# Side-chain changes in an antibody Fv modelled against SurA

The target is the PpiC domain of the chaperone SurA from Colwellia psychrerythraea.

Target sequence: NVEYHLGHILIEFPADASQEDLAAAKTRATKVVELLNDGSDFAKIAITSSGDANALKGGDLGWKNINEMPTLFSELINDKPKDTIVGPIRTGLGYSIVKVLD

Starting Fv, numbered sequentially along each chain: VH: QVQLQQSGPRLVRPSQTLSLTCAISGDSVSSTKSIWSWIRQSPSRGLEWLGRTLYLSYWRNDYAVSVKSRITVNPDTSRNQFTLQLNSVTPEDTALYYCARALLNIFSPNDVFDYWGQGTLVTVSS VL: QSALTQPASVSGSPGQSITISCTGTSSDVGSLNYVSWYQQHPDKAPKVLLYEASKRPSGVSSRFSGSKSGNTASLTISGLQAEDQADYHCSSYIVGRVNVFGGGTKLTVL

Backbone model:
């Protein structure tokens, strides 16, 4: 049972998002990933940009068991070193960006 | 365990508003881990997701495009329930209506409905 | 337009295995890795049988299994029993609709 400490940023799109809406949201999410990979502080970006419930906590999801994740997602994380940024990943609320914090 | 108990009228006249209530026990409507949906079922369209309400750091509502101009889903934290209002109904809105819960999954593109209400058959007829 | 297509009905005899398909369109199909399956007996609410194509919630019999290939997800019921007679619905997502259900399949146990 492996656990990861994860950070999360949600770049929202509506449930009825058109192809154009999805593309625009993906562009915004991709820019966030670029900023993070260029060294921007994940917690500060989460506070300013994330739409999820953890935004004010800097995106901190706490510790998550690998067995509680979808298989495709766990494969993206399991082989990655600490501080890896994963995403953007399409979800039902928007594009998710995840950081492996530990 | 989570239980969803539905209530509301079974007959609604065309052009009026359909209103249903889903009372929650074993969970909170304001839980940041839960998503609260309305889903209906008719012989012609099968199961049809209508909309949801959920609490992030604010209340978010999402509606199916087919009903978006007519639907409202409202949480009520004081009574631990959520409601469906569907305006300007026609006989095409005759259906069995369910409320349902999904656990929020930030890794998933759709919802998995693990608890359902008992269903309310609503007939739209003059 | 984009929808999840299921056969209207399937049948099988007790003890046999049957498979119910759920096919999405190729133009805007969401990932079938997130297909869910629901069982619905007459006059009852649906009950989730599988999620993420093949995962079973606690309490669901291992006789229910799922798979996907290309744009088609499949629910397989092995060791068919009389109580398996029900409607079965798949669910996924597409562009513009985060929660889409297939048309449903009526399973008759002969």
């Amino acid at each position: 049972n492996v656990e990861y400490h994860l950070g999360h940023i949600l770049i929202e799109f509506p449930a009825d998002a058109s192809q154009e809406d999805l593309a625009a949201a993906k562009t915004r999410a991709t820019k966030v990933v670029e900023l993070l990979n260029d060294g921007s502080d994940f917690a500060k970006i989460a506070i300013t940009s994330s739409g999820d419930a953890n935004a004010l906590k800097g995106g901190d999801l706490g510790w998550k068991n690998i067995n509680e994740m979808p298989t495709l997602f766990s494969e993206l994380i399991n082989d990655k070193p600490k501080d890896t940024i994963v995403g953007p990943i399409r979800t039902g609320l928007g594009y998710s960006i995840v950081k492996v914090l530990d | 365990q989570v239980q969803l108990q539905q209530s509301g009228p079974r007959l609604v006249r065309p052009s009026q508003t359909l209103s249903l209530t889903c009372a929650i026990s074993g969970d909170s409507v304001s839980s940041t881990k839960s998503i609260w949906s309305w889903i209906r079922q008719s012989p012609s369209r099968g199961l049809e997701w209508l909309g949801r309400t959920l609490y992030l750091s604010y209340w978010r509502n999402d509606y199916a495009v087919s009903v978006k101009s007519r639907i409202t889903v409202n949480p009520d934290t004081s009574r631990n329930q959520f409601t469906l209002q569907l305006n300007s109904v026609t006989p095409e809105d005759t259906a069995l209506y369910y409320c349902a819960r999904a656990l929020l999954n930030i890794f998933s593109p759709n919802d998995v409905f693990d608890y359902w209400g008992q269903g309310t058959l609503v007939t739209v007829s003059s | 337009q984009s929808a999840l297509t299921q056969p209207a009905s399937v049948s099988g005899s007790p003890g046999q295995s049957i498979t119910i398909s759920c096919t999405g369109t190729s133009s805007d199909v969401g990932s079938l890795n997130y297909v869910s399956w629901y069982q619905q007996h007459p006059d009852k609410a649906p009950k989730v049988l599988l999620y993420e194509a093949s995962k079973r919630p606690s309490g669901v019999s291992s006789r229910f299994s799922g798979s996907k290939s290309g744009n088609t997800a499949s629910l397989t019921i092995s060791g068919l029993q009389a109580e398996d007679q029900a409607d079965y619905h798949c669910s996924s997502y597409i562009v513009g609709r985060v929660n889409v259900f297939g048309g449903g399949t009526k399973l008759t146990v002969l």

All structures and binding changes here come from a model's predictions for each variant, not from measurements.

## 1. Heavy I106V

When heavy I106V is applied, binding should stay about the same. In CDR-H3, the isoleucine rests against target H8 and L61 while its backbone hydrogen-bonds to target S96. Valine, one carbon smaller, gives up only L61, apparently at little cost. The starting design remains the reference.

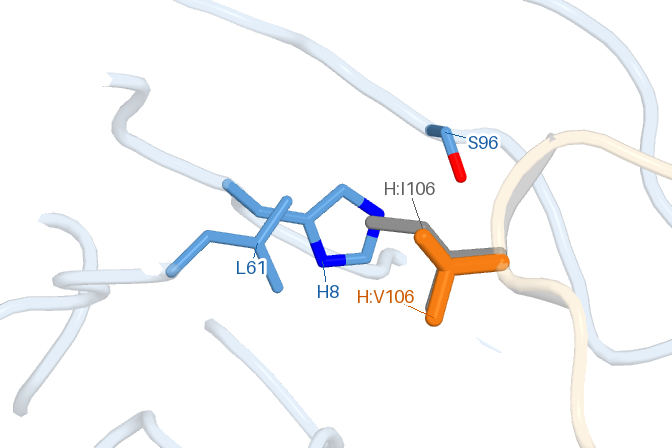
Heavy I106V, with the old side chain gray, the new one orange, and target H8, L61 and S96 blue. Each close-up shows one of several predicted models, with close polar atoms joined by dashes; the description keeps to bonds found in a majority of the models.

## 2. Heavy S108P

Following heavy S108P, the Fv is predicted to bind about as strongly as before. Proline has no amide hydrogen, and this CDR-H3 position loses its backbone hydrogen bond with target G92. Heavy R52 also loses its bond to G92, though new contacts elsewhere may compensate. The reference stands.

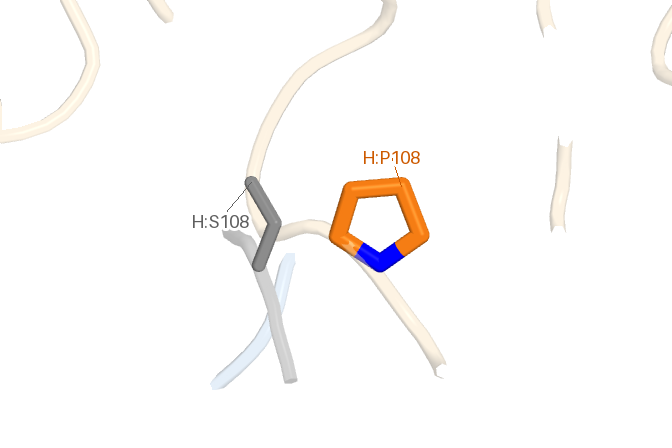
Heavy S108P, with no target residue near enough to draw.

## 3. Heavy I106V and light V98A

Together, heavy I106V and light V98A leave the Fv a slightly stronger predicted binder. Heavy V106 retains only the contact with target H8. In CDR-L3, light A98 keeps target A15 but lets go of G92, while light Y93 gains a hydrogen bond to the A15 backbone. A smaller neighbour may let it settle there, but the alanine is not tested alone. Both changes enter the reference.

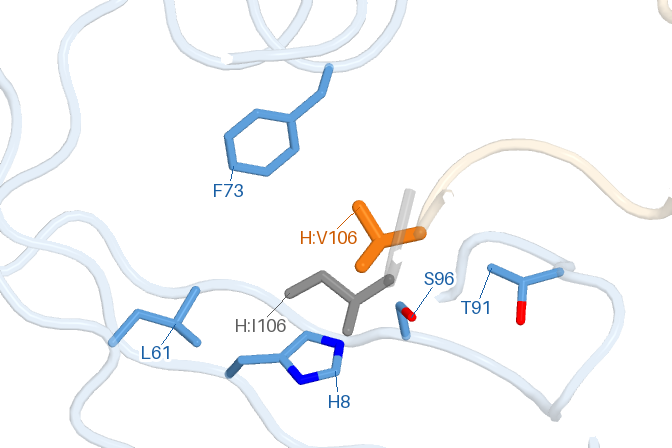
Heavy I106V beside target H8, L61, F73, T91 and S96.

## 4. Light E52I

Carrying light E52I, the Fv is predicted to bind worse than the reference. The CDR-L2 glutamate only grazes target P70, whereas isoleucine packs against it. The added contact does not explain the loss; perhaps this position prefers a polar group. Glutamate stays.

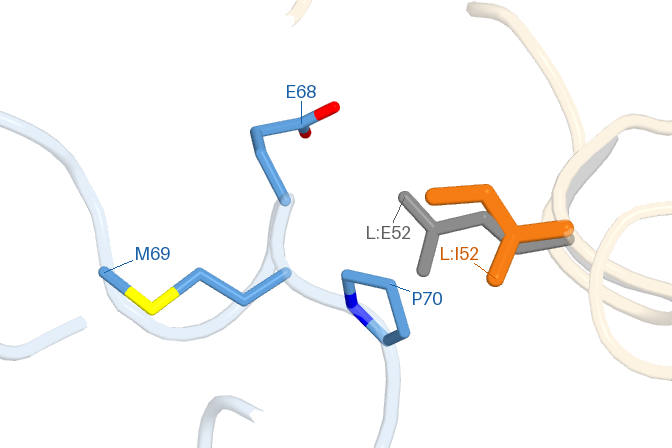
Light E52I near target E68, M69 and P70, with the old binder laid onto the new pose.

## 5. Heavy S108K

With heavy S108K applied, binding should be essentially unchanged. Lysine preserves serine's main-chain hydrogen bond with target G92, and its long, charged side chain finds no partner. The change is not kept.

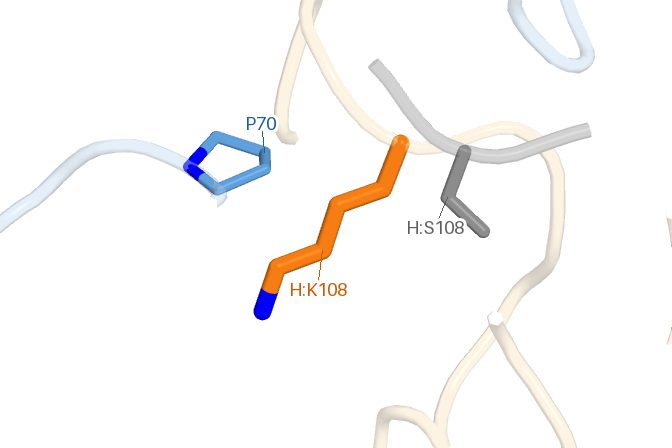
Heavy S108K near target P70.

## 6. Heavy P109T

Following heavy P109T, the Fv is predicted to bind more strongly. Both residues lie against target T91, so the contacts do not account for the gain. Removing the proline ring may let CDR-H3 adopt a more comfortable backbone. This variant becomes the reference.

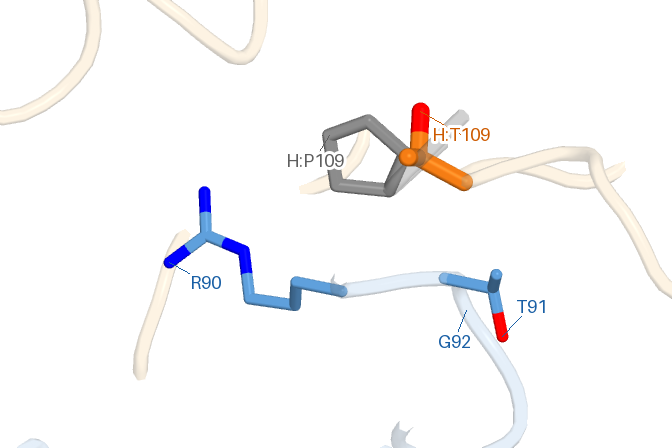
Heavy P109T beside target R90, T91 and G92.

## 7. Heavy V106P

Heavy V106P leaves the Fv about as good a predicted binder. Proline keeps the packing against target H8 and the backbone bond to S96, and also reaches L61. Several aliphatic shapes seem to suit this patch of strand equally well. Valine stays.

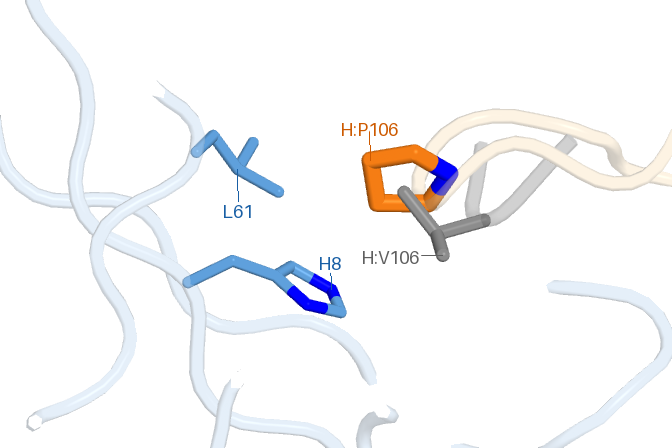
Heavy V106P beside target H8 and L61.

## 8. Heavy S108R

Carrying heavy S108R, the Fv is expected to bind much like the reference. Arginine holds the backbone bond with target G92 and adds no contact of its own, suggesting again that the side chain matters little here. Serine is retained.

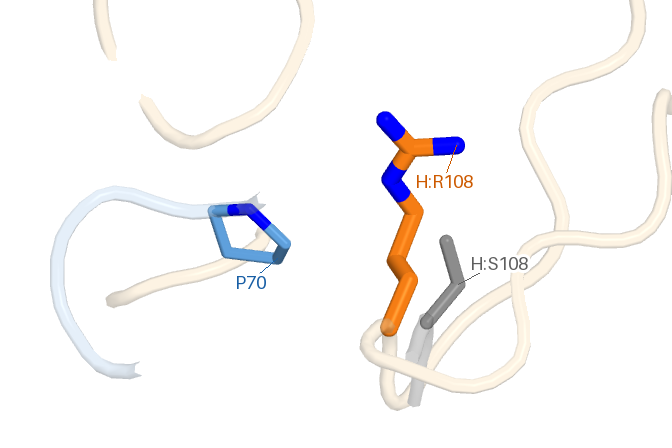
Heavy S108R near target P70.

## 9. Light G96F

When light G96F is applied, binding should weaken sharply. This CDR-L3 glycine makes a main-chain hydrogen bond with target A17. Phenylalanine trades it for packing along target A17, S18 and Q19, and light V95 loses target L22. Glycine probably permits a close approach or backbone turn that a bulky residue cannot, and it stays.

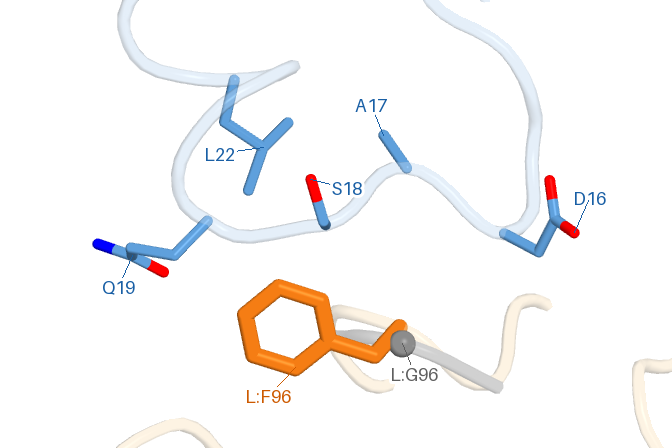
Light G96F beside target D16, A17, S18, Q19 and L22.

## 10. Heavy R60M

Following heavy R60M, predicted binding is far weaker. This CDR-H2 arginine forms a salt bridge with target E12, hydrogen-bonds to the backbones of target F13 and L93, and leans on L93. Methionine offers length but neither charge nor side-chain donors. The variant cannot be placed reliably, so its contacts are unknown, and it is dropped.

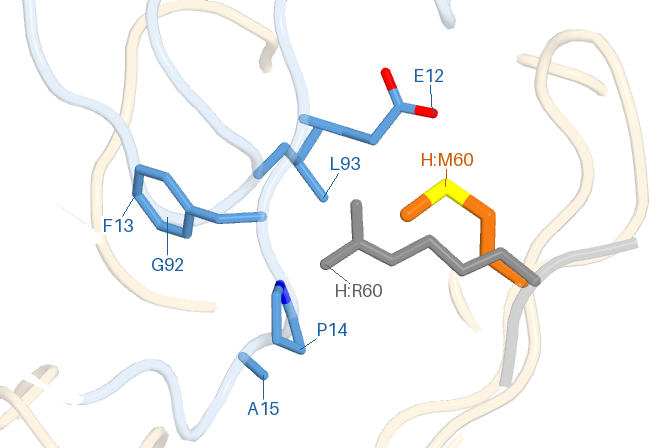
Heavy R60M with target E12, F13, L93 and their neighbours.

## 11. Heavy R60V

Heavy R60V leaves the Fv a much weaker predicted binder, again without a trustworthy pose. Valine cannot supply arginine's polar bonds to target E12, F13 and L93. With both a long and a short nonpolar replacement faring badly, the guanidinium group looks like the essential feature. Arginine stays.

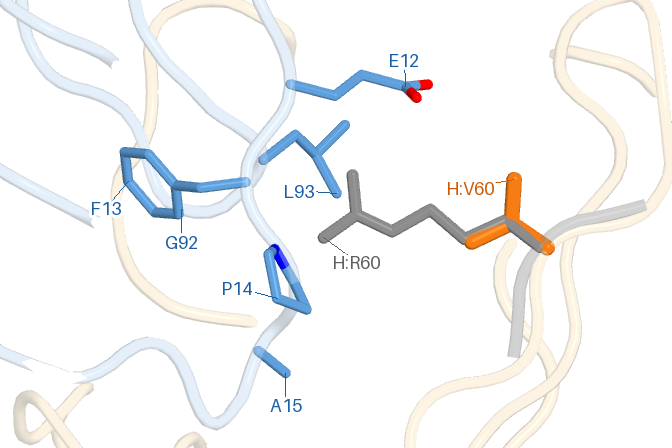
Heavy R60V with target E12, F13, P14, A15, G92 and L93.

## 12. Light R97Q

Carrying light R97Q, the Fv should bind about as well as the reference. Arginine and glutamine both merely brush target D16, so this CDR-L3 position has no salt bridge to lose with its charge. The reference is unchanged.

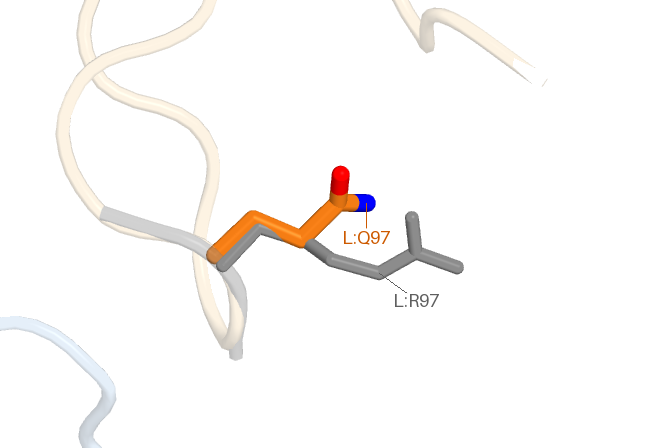
Light R97Q, with no target residue within drawing range.

## 13. Heavy L56N

With heavy L56N applied, binding should weaken. The CDR-H2 leucine sits against target D52. Asparagine keeps that contact, reaches target A53 and hydrogen-bonds to its backbone, while heavy S57 bonds to the same loop. These additions do not explain the decline, though they may fail to repay the cost of stripping water from polar groups. Leucine stays.

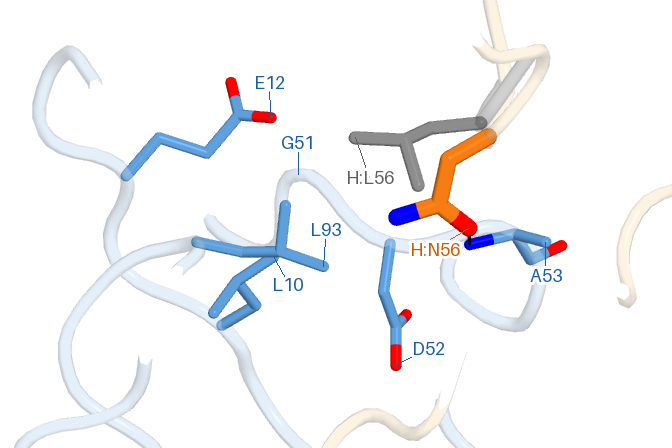
Heavy L56N among target residues including G51, D52 and A53.

## 14. Light A98V

Following light A98V, the Fv is predicted to bind about as strongly as before. The restored valine touches target A15 just as alanine does, although heavy D62 loses its hydrogen bond to that residue. This cautions against crediting alanine alone for the gain in variant 3. The reference keeps alanine.

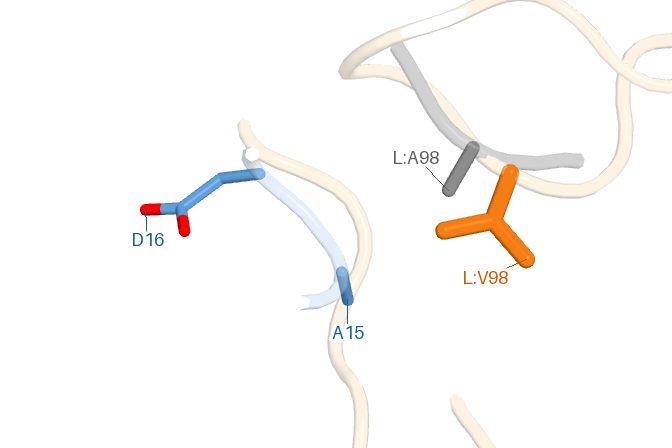
Light A98V beside target A15 and D16.

## 15. Light V95A and G96F

Light V95A and G96F together leave the Fv a weaker predicted binder. Alanine surrenders valine's packing against target Q19 and L22, and the phenylalanine ring takes over that helical surface. The extra room may explain why the penalty is milder than for light G96F alone, but the backbone bond to target A17 is still missing. Neither change is kept.

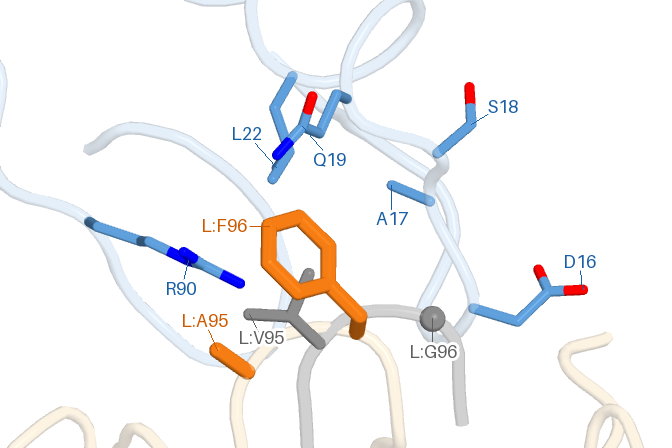
Light V95A and G96F with target residues including A17, Q19, L22 and R90.

## 16. Light G96Y

Carrying light G96Y, the Fv is predicted to bind worse than the reference. Tyrosine covers target A17, S18, Q19 and L22, and its hydrogen bond to Q19 may soften the loss relative to phenylalanine alone. Once more, an aromatic ring comes at the expense of the backbone bond to target A17. Glycine stays.

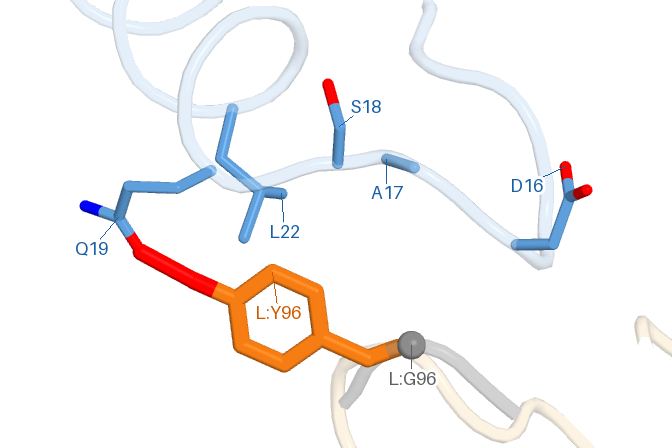
Light G96Y beside target D16, A17, S18, Q19 and L22.

## 17. Heavy Y58R

When heavy Y58R is applied, binding should strengthen slightly. The CDR-H2 tyrosine touches and hydrogen-bonds to target E12; arginine makes a salt bridge instead, joining heavy R60 at that carboxylate. Heavy S57 also gains a bond to the backbone of target G51. Better charge pairing plausibly helps, and this variant becomes the reference.

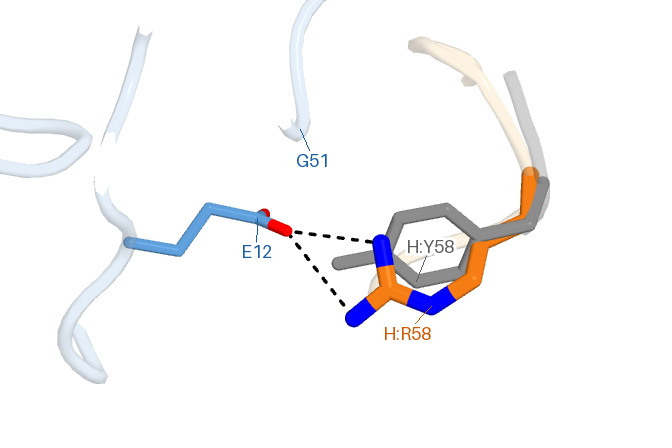
Heavy Y58R beside target E12 and G51.

## 18. Light Y93F and R97Q

Following light Y93F and R97Q, predicted binding is about the same. Lacking the hydroxyl, light F93 loses the hydrogen bond to target A15 but packs against A15 and G92. Light Q97, like arginine, only skims target D16. Heavy R58 also loses its salt bridge, so either that bridge is worth little or new contacts offset it. Neither change is kept.

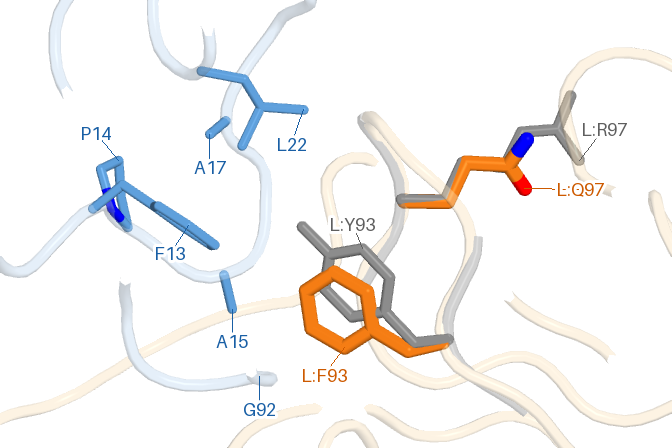
Light Y93F and R97Q with target residues including A15, A17 and G92.

## What the target wants

The best design is variant 17, carrying heavy Y58R, I106V and P109T with light V98A. It is predicted to bind far better than the start, with moderate confidence in the modelled interface.

Final sequence: VH: QVQLQQSGPRLVRPSQTLSLTCAISGDSVSSTKSIWSWIRQSPSRGLEWLGRTLYLSRWRNDYAVSVKSRITVNPDTSRNQFTLQLNSVTPEDTALYYCARALLNVFSTNDVFDYWGQGTLVTVSS VL: QSALTQPASVSGSPGQSITISCTGTSSDVGSLNYVSWYQQHPDKAPKVLLYEASKRPSGVSSRFSGSKSGNTASLTISGLQAEDQADYHCSSYIVGRANVFGGGTKLTVL

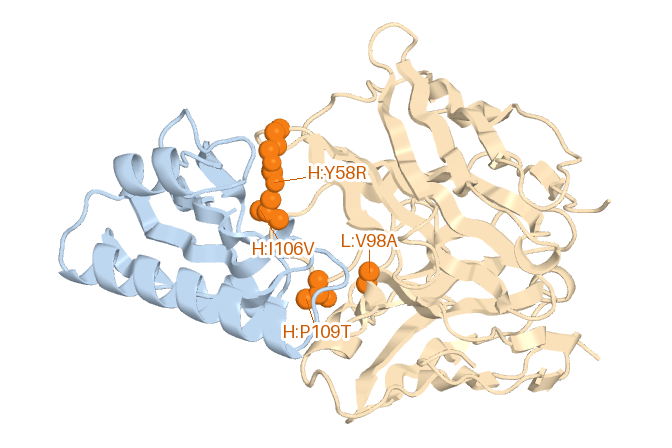
The final complex, with the target pale blue, the binder pale orange and side chains that differ from the start as orange spheres.

Above all, the predictions favor arginine at heavy 60, engaging target E12 and the backbones of F13 and L93, and glycine at light 96, pairing with the backbone of target A17. They also prefer threonine to proline at heavy 109 and, slightly, arginine to tyrosine at heavy 58.

Nonpolar packing surrounds these positions: heavy L104 on target L93, heavy F107 on target M69, P70 and F73, and light V95 on target Q19 and L22, though no variant isolates their contributions. Heavy 106 accepts isoleucine, valine or proline against target H8, while heavy 108 and light 97 tolerate the replacements tried.

The predictions argue against nonpolar residues at heavy 60, aromatic rings at light 96, isoleucine at light 52 and asparagine at heavy 56. Several of those add contacts yet weaken modelled binding, so preserving the arginine network and the close approach of CDR-L3 appears to matter more than covering extra surface.